Interviewer: The target is 60S ribosomal protein L27: MVKFLKPGKVVILLSGRYAGKKAVIVQNKDDGSSLRPYGHAVVVGLSKEPRKVIRKISQKKQARRSSIKTFIKTVNYQHMMPTRYTLDVDLKNVISAEALETATKKTEARKEAKKLLEEKFKSGKNRWFFSKLRF

The starting antibody Fv, numbered sequentially along each chain, is: VH: QVQLQQSGAELVKPGASVKLSCKASGYTFTIFAGYWVKQRPGQGLEWIGEINPPKKSRNFNEKFKSKATLTVDKSSSTAYMQLSSLTSEDSAVYYCTRENFLLYWGQGTLVTVSA VL: DIQMTQSPASLSVSVGETVTITCRASENIRVFLAWYQQKQGKSPQLLVYAPSIQADGVPSRFSGSGSGTQYSLKINSLQSEDFGSYYCQHYAPHGSTFGGGTKLEIK

Predicted starting complex, target first:
């Protein structure tokens, strides 16, 4: 069987603060942990999607339009909707369960994730991931 | 490949109980909640409830809370649904499914309640 | 509970025609909706979800759309194998509601 929930899989969150937001799986815990005795994953998602790049505006305005806001969350498998899409950004070296232990570590991890995802957006790849779902 | 193999057809009398099984294979049973769905002949689909194997947590459609009991056996990767106090309204095909997308459905078990 | 109102209940059309089936939710379900096809004597099969993402192996002639409370499944250039019943579903982690179904008959 092809593993359906794996690192790089794009999901939509079904509940919580970020319900309806797109995220990518970074680390799976298929057998759970002592604190979370159920299948779960660490995900990185977009709380604010980037805007289209316009070639004729200043470099400063382009940087602002292409900026994103990210979130990192540990999510129960039951609260995510997997999609067919994948995101080929290597986030595992930046994001781990340990990165969520303190506010300082989490902030650093979010900054690195933001940087990597903004680079991916500017490459023009994975357009569906960066588009905003409309309710 | 993911498979959900359901138990065979049941012919039962009103007032009795029946226990349906759904054996899962091709995935880690504890990752996903199992769902149960009812379909009466010539009619639509009704969600009955769910059970999450490692938590043993259950959620039910209110209509079915007193009708259905959901259990699992982790060692055999098998989910069970017991239907109690059967009436003709319980005659239906019953499906087990796996949560998330409902991509994977069992083949269905026909239950016929007849005097 | 959320109610899903699906229409039409039945439809008789010819091969090659375009069909649209609609589903209305009693409240905003965002994009948490799926469409299923069920052929006679078989279990349902997922077609599209969220609401426009096709499941693996589903022909491109099936497309979904909608948001909020209004959703549609469109079948372009209908094929003879497309007859059967179609259901919408509000897809949620701890509950689910199906529409009443649409029986599609080939004329």
């Amino acid at each position: 069987m092809v593993k359906f929930l794996k690192p790089g899989k794009v999901v939509i969150l079904l509940s919580g603060r970020y319900a309806g937001k797109k995220a990518v799986i970074v680390q799976n815990k298929d057998d759970g942990s002592s604190l979370r005795p159920y299948g779960h994953a660490v995900v990185v998602g977009l709380s604010k999607e980037p805007r289209k790049v316009i070639r004729k505006i200043s470099q400063k305005k382009q940087a602002r339009r292409s900026s994103i806001k990210t979130f990192i969350k540990t999510v129960n498998y039951q609260h995510m909707m997997p999609t067919r899409y994948t995101l080929d950004v290597d986030l595992k070296n930046v994001i781990s369960a340990e990165a969520l232990e303190t506010a300082t570590k989490k902030t650093e991890a979010r900054k690195e994730a933001k940087k990597l995802l903004e680079e991916k957006f500017k490459s023009g790849k994975n357009r569906w991931f960066f588009s905003k779902l409309r309710f | 490949q993911v498979q959900l193999q359901q138990s065979g057809a049941e012919l039962v009398k009103p007032g009795a109980s029946v226990k349906l099984s759904c054996k899962a294979s091709g995935y880690t049973f504890t990752i996903f909640a199992g769902y149960w769905v009812k379909q009466r002949p010539g009619q639509g689909l009704e969600w009955i409830g769910e059970i999450n194997p490692p938590k043993k947590s259950r959620n039910f459609n209110e209509k079915f809370k007193s009708k259905a009991t959901l259990t699992v056996d982790k060692s055999s990767s098998t989910a069970y649904m017991q239907l109690s106090s059967l009436t003709s309204e319980d005659s239906a095909v019953y499906y087990c499914t796996r949560e998330n997308f409902l991509l994977y459905w069992g083949q269905g078990t026909l239950v016929t309640v007849s005097a | 509970d959320i109610q899903m109102t699906q229409s039409p209940a039945s439809l008789s059309v010819s091969v090659g025609e375009t069909v649209t089936i609609t589903c209305r939710a009693s409240e905003n379900i965002r994009v948490f909706l799926a469409w299923y096809q069920q052929k006679q004597g078989k279990s349902p099969q997922l077609l599209v979800y969220a609401p426009s993402i096709q499941a693996d192996g589903v022909p491109s002639r099936f497309s979904g759309s909608g948001s909020g409370t209004q959703y549609s499944l469109k079948i372009n250039s209908l094929q003879s194998e497309d007859f059967g019943s179609y259901y919408c579903q509000h897809y949620a982690p701890h509950g689910s509601t199906f529409g009443g179904g649409t029986k599609l008959e080939i004329k």

Designer: Every structure and binding outcome here comes from computation rather than experiment.

Interviewer: Imagine a candidate with heavy-chain K55F and light-chain P93L. How does its affinity compare?

Designer: It is predicted to be far lower, so the starting design remains the parent. In the parent, heavy-chain K55 in CDR-H2 lies against target Y38, and light-chain P93 in CDR-L3 against target L14 and H79. Losing proline may loosen that loop, but the candidate has no reliable placement, and either change could be responsible.

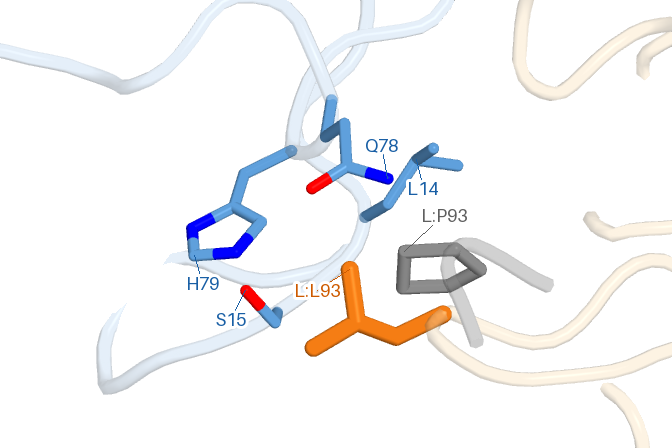
Light-chain P93L near target L14, S15, Q78 and H79, with the old side chain gray, the new one orange and target residues blue. The close-ups each come from a single predicted structure, whose polar contacts are dashed; the text goes by what most predictions agree on, which may be fewer bonds.

Interviewer: Is heavy-chain Y27I/F101D with light-chain D56N an upgrade?

Designer: No, a large predicted downgrade, with no clear binding mode. Heavy-chain Y27 only grazes the target, and light-chain D56 makes no lasting contact. Heavy-chain F101 in CDR-H3, however, rests on target F4, M81 and P82. Putting a charge against that hydrophobic patch is the likeliest problem.

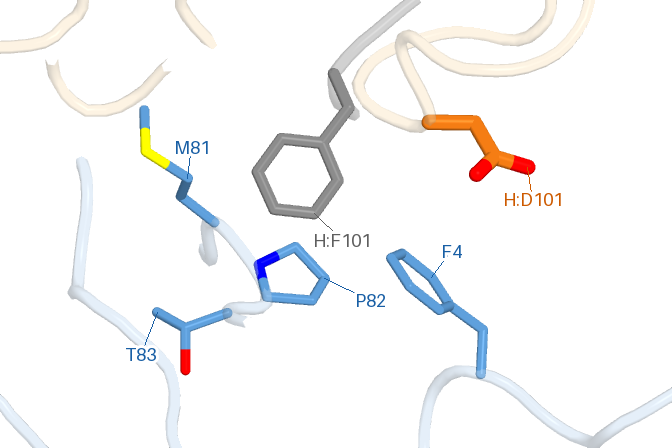
Heavy-chain F101D, overlaid on the parent's pose, near target F4, M81, P82 and T83.

Interviewer: Is heavy-chain P54L with light-chain I53L bad news for binding?

Designer: No, the prediction is good news, and this becomes the parent. In CDR-H2, proline only brushes target P37, whereas leucine reaches D31, P37 and Y38. In CDR-L2, the new leucine keeps target T83, Y85 and W128 but gives up R84. The broader CDR-H2 contact may explain the gain, though the changes arrive together.

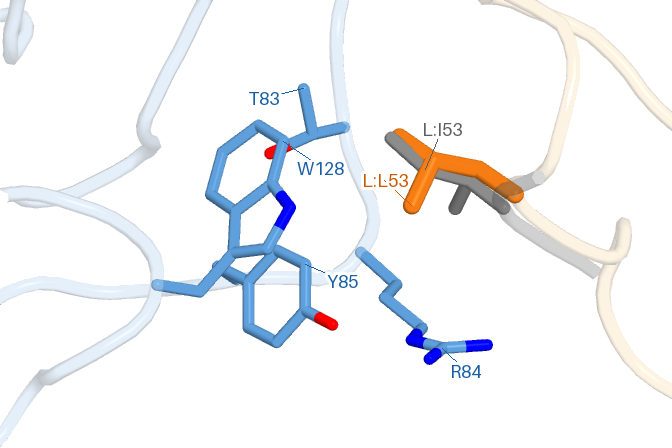
Light-chain I53L beside target T83, R84, Y85 and W128.

Interviewer: Does the antibody bind better with light-chain F32W/A50W?

Designer: No, it is modelled as far worse. Light-chain F32 in CDR-L1 covers target L14, G20 and M81, while A50 in CDR-L2 skims target I12 and M81. With two tryptophans, the antibody sits differently: W32 meets target G124 and R127, and W50 a patch including Q62 and F121. The original site probably lacks room for both large rings.

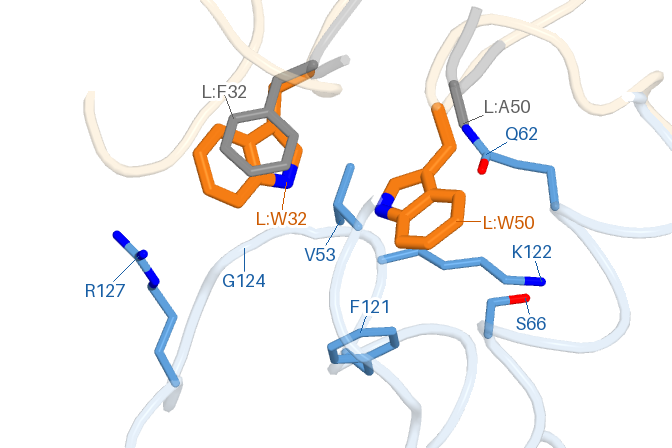
Light-chain F32W/A50W, with the parent overlaid on the candidate's pose, near target Q62, F121, G124 and R127.

Interviewer: What is the expected outcome of heavy-chain I31K/E50T with light-chain F32G?

Designer: Probably much weaker binding, with no dependable pose. Heavy-chain I31 contacts target D30 and Y77, heavy-chain E50 hydrogen-bonds to target Q78, and light-chain F32 covers the target's L14 patch. Glycine removes that ring, and threonine may be too short for the bond, so several supports could fail together.

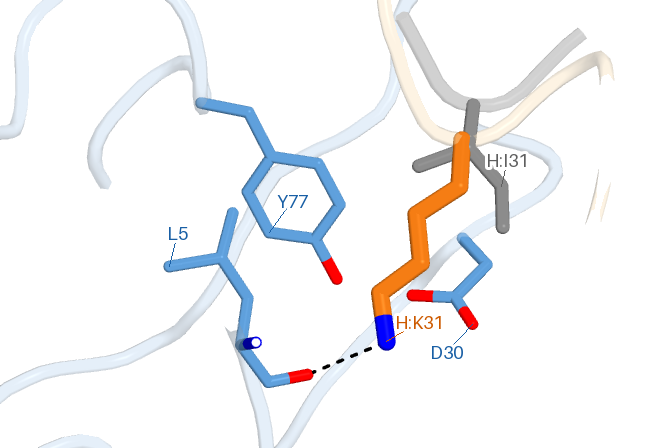
Heavy-chain I31K near target L5, D30 and Y77.

Interviewer: Suppose the only changes are heavy-chain E50Y and light-chain R30Y. How does affinity compare?

Designer: Predicted affinity is far lower. The parent's E50 hydrogen-bonds to target Q78, while its R30 in CDR-L1 bonds to the backbone of target A19 and leans on F135. Rigid rings may fit poorly where those flexible side chains sit, but the placement is too uncertain to tell.

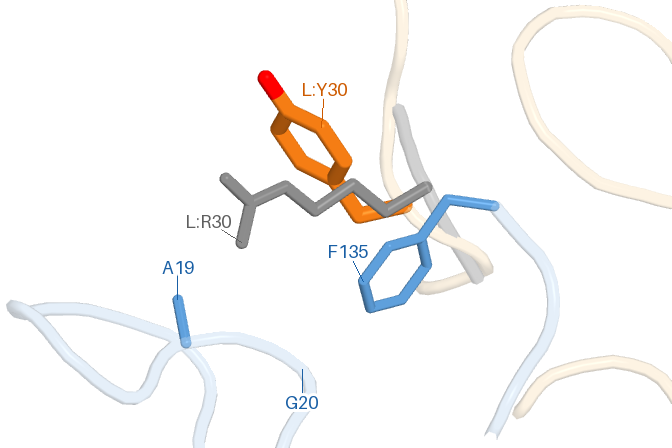
Light-chain R30Y, overlaid on the parent's pose, near target A19, G20 and F135.

Interviewer: Is light-chain F32P/Y49F an upgrade?

Designer: No, a steep computed downgrade, without a convincing pose. Proline removes the ring over target L14 and constrains CDR-L1. Light-chain Y49, a framework residue, lies against target M81 and T83 and hydrogen-bonds to the backbone of R84. Phenylalanine lacks the hydroxyl for that bond, so both losses could matter.

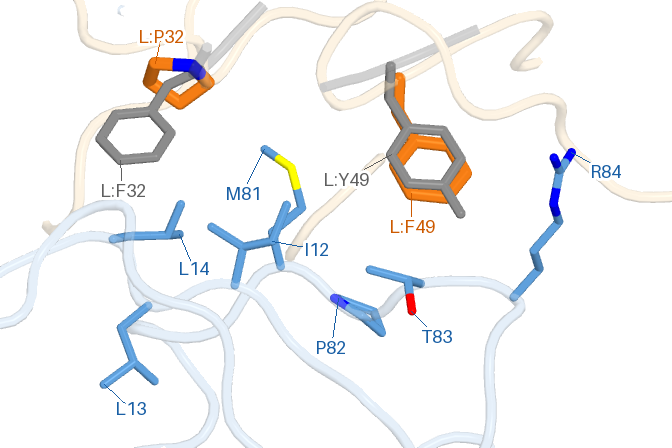
Light-chain F32P/Y49F, overlaid on the parent's pose, near target L14, M81, T83 and R84.

Interviewer: Is heavy-chain N100P with light-chain R30K bad news?

Designer: No, predicted binding improves, and both changes carry forward. In CDR-H3, proline trades a hydrogen bond to the backbone of target Q78 for contact with P82. In CDR-L1, lysine keeps target F135 but loses the bond to A19. Meanwhile, heavy-chain E99 gains a hydrogen bond to target Q78. Proline may hold its loop in a useful shape, though its effect isn't isolated.

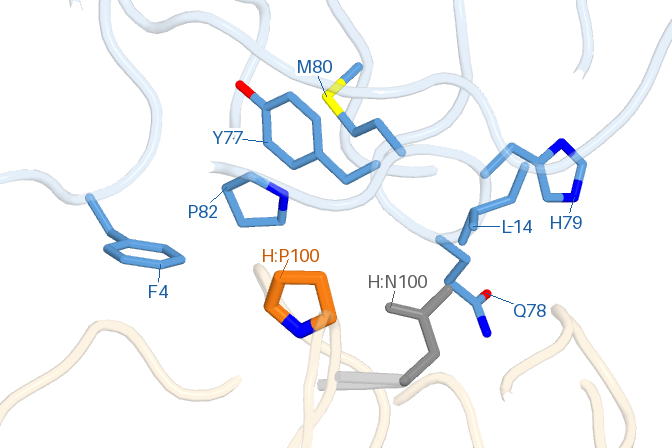
Heavy-chain N100P near target F4, Y77, Q78 and P82.

Interviewer: Does it bind better with light-chain K30F/Y49W?

Designer: No, far worse in the prediction, with no trustworthy placement. The parent's K30 rests on target F135, and its Y49 on target M81. Phenylalanine removes a positive charge near the end of the target chain, and tryptophan may crowd M81. Either could contribute.

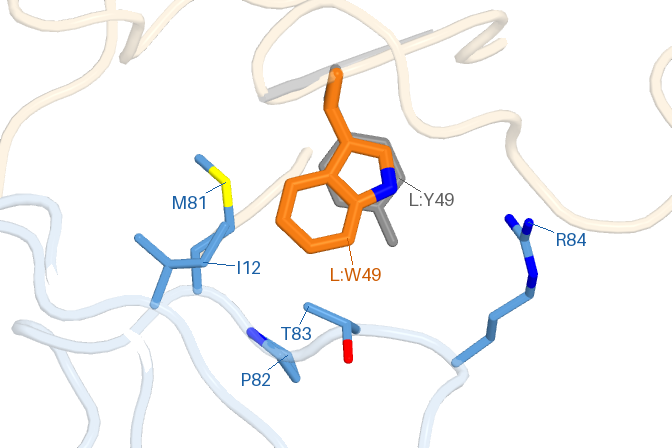
Light-chain Y49W, overlaid on the parent's pose, near target I12 and M81 through R84.

Interviewer: What should we expect from heavy-chain F101L with light-chain Y49A?

Designer: Probably greatly diminished binding, and the pose is unresolved. Heavy-chain F101 touches target F4 and P82, next to where light-chain Y49 meets target M81. Shrinking both may leave that hydrophobic surface poorly covered, with alanine removing much more than leucine.

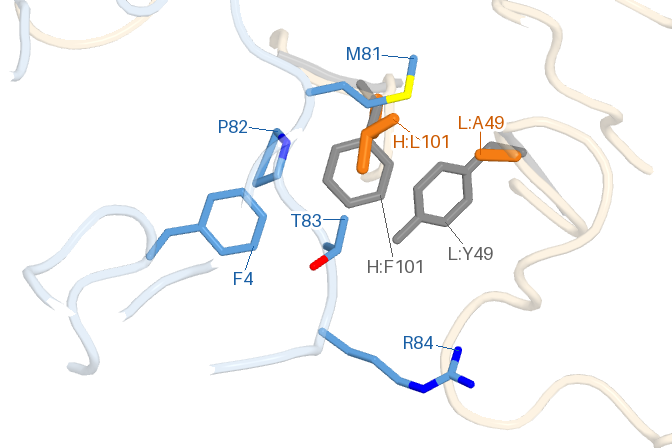
Heavy-chain F101L and light-chain Y49A, overlaid on the parent's pose, near target F4, M81 and P82.

Interviewer: Picture the parent with heavy-chain G26E and light-chain Y49I. Where does affinity land?

Designer: Far lower, by prediction, with no settled pose. Heavy-chain G26 in CDR-H1 hardly reaches target M1, though replacing glycine can strain a loop. Isoleucine keeps light-chain position 49 hydrophobic, but its branched shape may be a poor substitute for a flat ring against target M81.

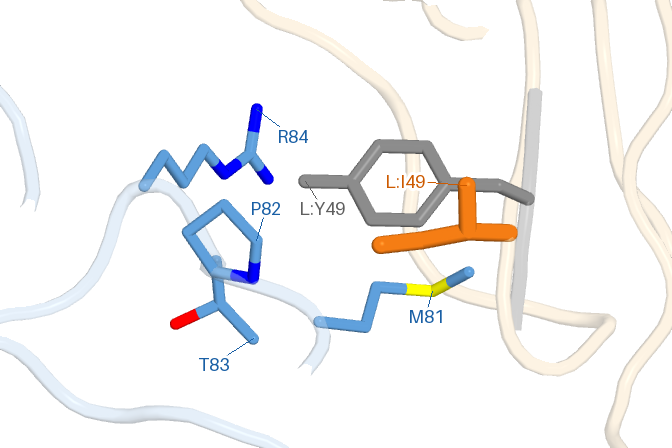
Light-chain Y49I beside target M81, P82, T83 and R84.

Interviewer: Is heavy-chain A33N/E99T an upgrade?

Designer: No, a predicted downgrade. In CDR-H1, asparagine keeps alanine's contact with target Q78 and adds a backbone hydrogen bond, while threonine in CDR-H3 bonds to Q78 as glutamate does. However, heavy-chain E50 and N52 lose their own bonds to it. The rearranged network seems to cost more than it adds.

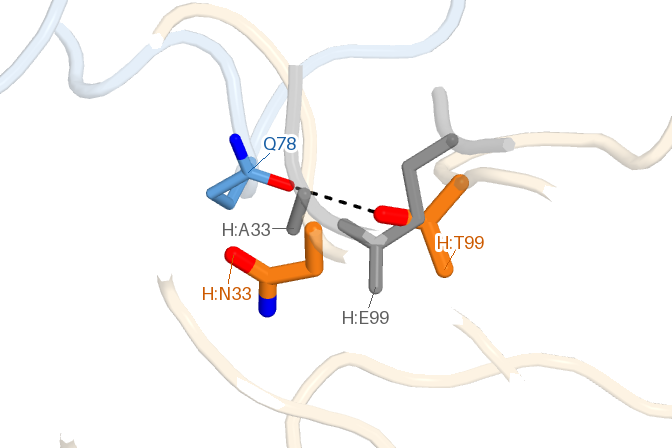
Heavy-chain A33N/E99T around target Q78.

Interviewer: Is heavy-chain E99S with light-chain Y91L bad news?

Designer: Neither good nor bad: computed binding is about the same, and the parent stays. Serine loses the hydrogen bond to target Q78, and leucine in CDR-L3 only grazes target L14 and M81, where tyrosine sits snugly. Light-chain F32 and A50 pick up contact with target M81, which may compensate.

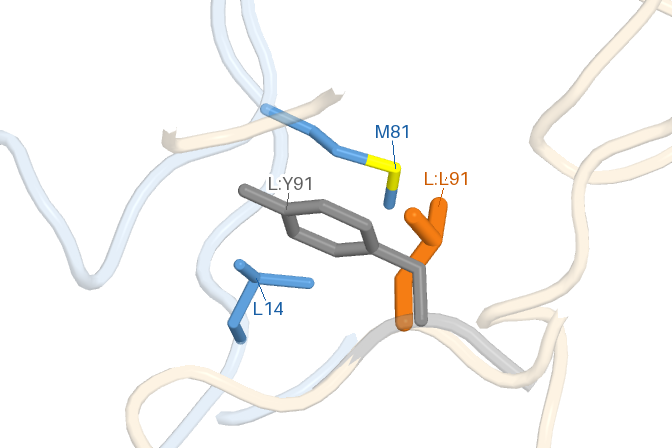
Light-chain Y91L beside target L14 and M81.

Interviewer: Does it bind better with heavy-chain T28I/F101L and light-chain S52G?

Designer: Yes, modelled binding is better, and this becomes the parent. Neither heavy-chain position 28 nor light-chain position 52 makes a steady contact, before or after. Leucine at 101 keeps target P82 but releases F4, which heavy-chain L103 takes up, and heavy-chain F32 gains target Y77. These contacts don't reveal which change helps. Still, F101L is tolerated here, which points to light-chain Y49A as the trouble in their earlier pairing.

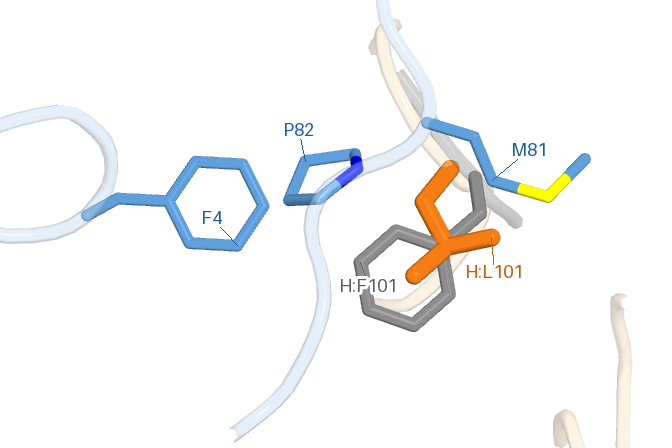
Heavy-chain F101L near target F4, M81 and P82.

Interviewer: What is the expected outcome of light-chain Y49W/L53S?

Designer: Probably far weaker binding, with no credible placement. The parent's Y49 lies on target M81 and hydrogen-bonds to the backbone of P82, while its L53 touches target T83 and W128. Tryptophan drops the tyrosine hydroxyl and serine offers little hydrophobic surface, plausibly undoing neighboring contacts.

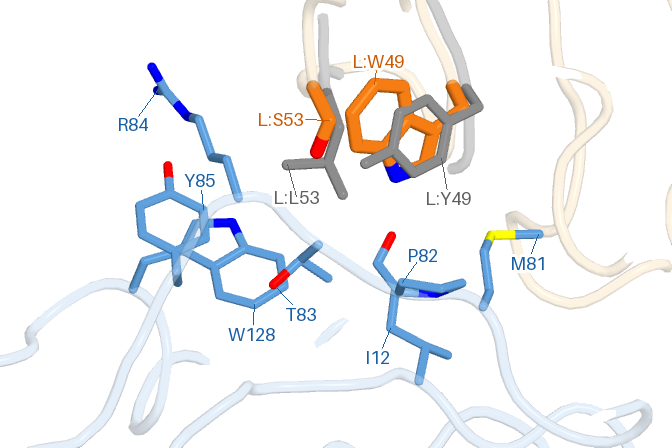
Light-chain Y49W/L53S, overlaid on the parent's pose, near target M81, P82, T83 and W128.

Interviewer: Imagine heavy-chain P100Y with light-chain P93I. How does affinity compare?

Designer: It is predicted to be much lower, and the pose is uncertain. Heavy-chain P100 nestles among target F4, Y77 and P82, and light-chain P93 against target L14 and H79. Larger residues with freer backbones may spoil both the fit and the loop shapes.

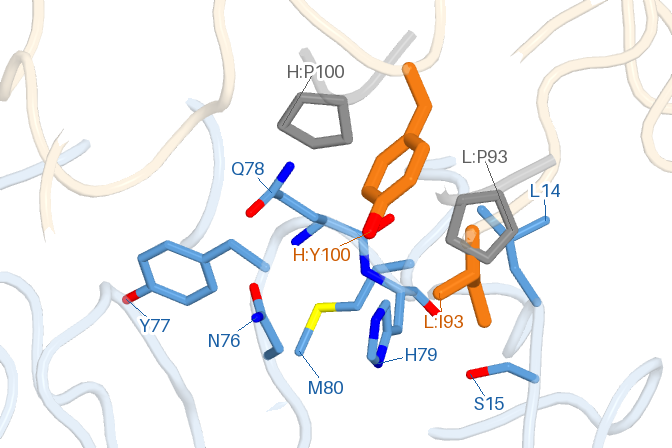
Heavy-chain P100Y and light-chain P93I, overlaid on the parent's pose, near target L14, Y77, Q78 and H79.

Interviewer: Is heavy-chain L54P/L103Y with light-chain V31I an upgrade?

Designer: No, a large predicted downgrade. Returning heavy-chain position 54 to proline exchanges target D31 and Y38 for P37, and neighboring heavy-chain K55 loses its backbone bond to P37. Tyrosine at 103 meets target M1 instead of F4, which heavy-chain P100 also releases. Light-chain I31 makes firmer contact than valine, with target I12 and F135, but apparently too little to compensate.

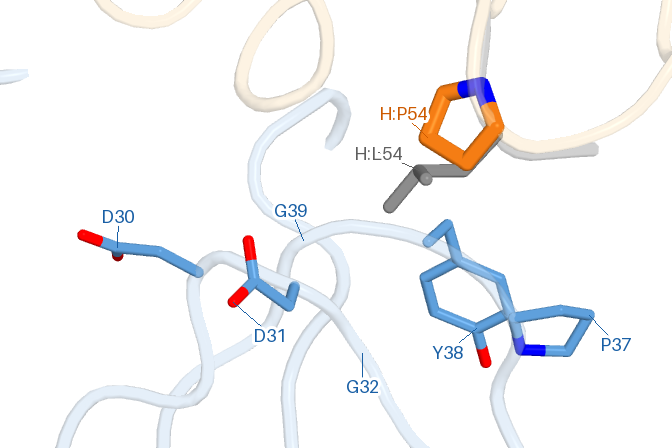
Heavy-chain L54P near target D31, P37 and Y38.

Interviewer: Which design comes out best overall?

Designer: The one carrying heavy-chain T28I/P54L/N100P/F101L and light-chain R30K/S52G/I53L. It has a confidently modelled interface and is predicted to bind far better than the start: VH: QVQLQQSGAELVKPGASVKLSCKASGYIFTIFAGYWVKQRPGQGLEWIGEINPLKKSRNFNEKFKSKATLTVDKSSSTAYMQLSSLTSEDSAVYYCTREPLLLYWGQGTLVTVSA VL: DIQMTQSPASLSVSVGETVTITCRASENIKVFLAWYQQKQGKSPQLLVYAPGLQADGVPSRFSGSGSGTQYSLKINSLQSEDFGSYYCQHYAPHGSTFGGGTKLEIK

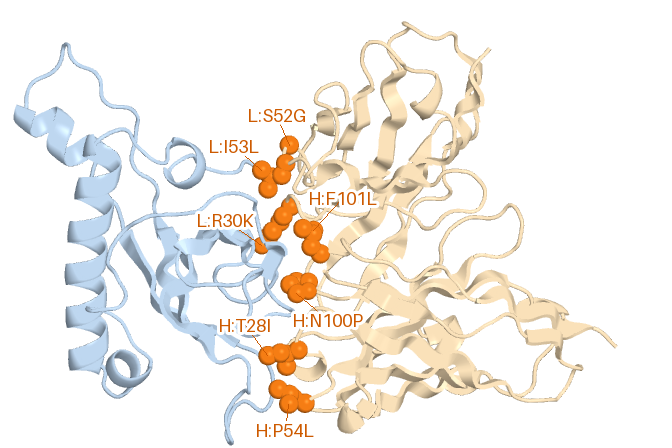
The whole final complex, with the target pale blue, the binder pale orange and side chains that differ from the start as orange spheres.

Interviewer: What does this target want from a binder?

Designer: The predictions favor close-fitting hydrophobic cover over target F4, L14, M81 and P82. On the heavy chain, that means proline at 100, leucines at 101 and 103, and the ring of F32. On the light chain, it means aromatic F32, compact P93 and especially Y49, with its ring on target M81 and its hydroxyl available to the nearby backbone. Every candidate replacing that tyrosine fares far worse, though each carries another change.

Around that core, they favor leucine at heavy-chain 54 against target Y38, leucine at light-chain 53 against target W128, and a long side chain such as lysine at light-chain 30 against target F135. Polar partners complete the fit: heavy-chain N52 for target Q78 and light-chain H94 for target H79. Heavy-chain 99 and light-chain 91 appear more forgiving.

They argue against adding bulky aromatics, putting charge on the hydrophobic patch, stripping the rings from light-chain 32 and 49, or disturbing several bonds to target Q78 at once. Since the changes come in groups, each of these preferences remains an inference.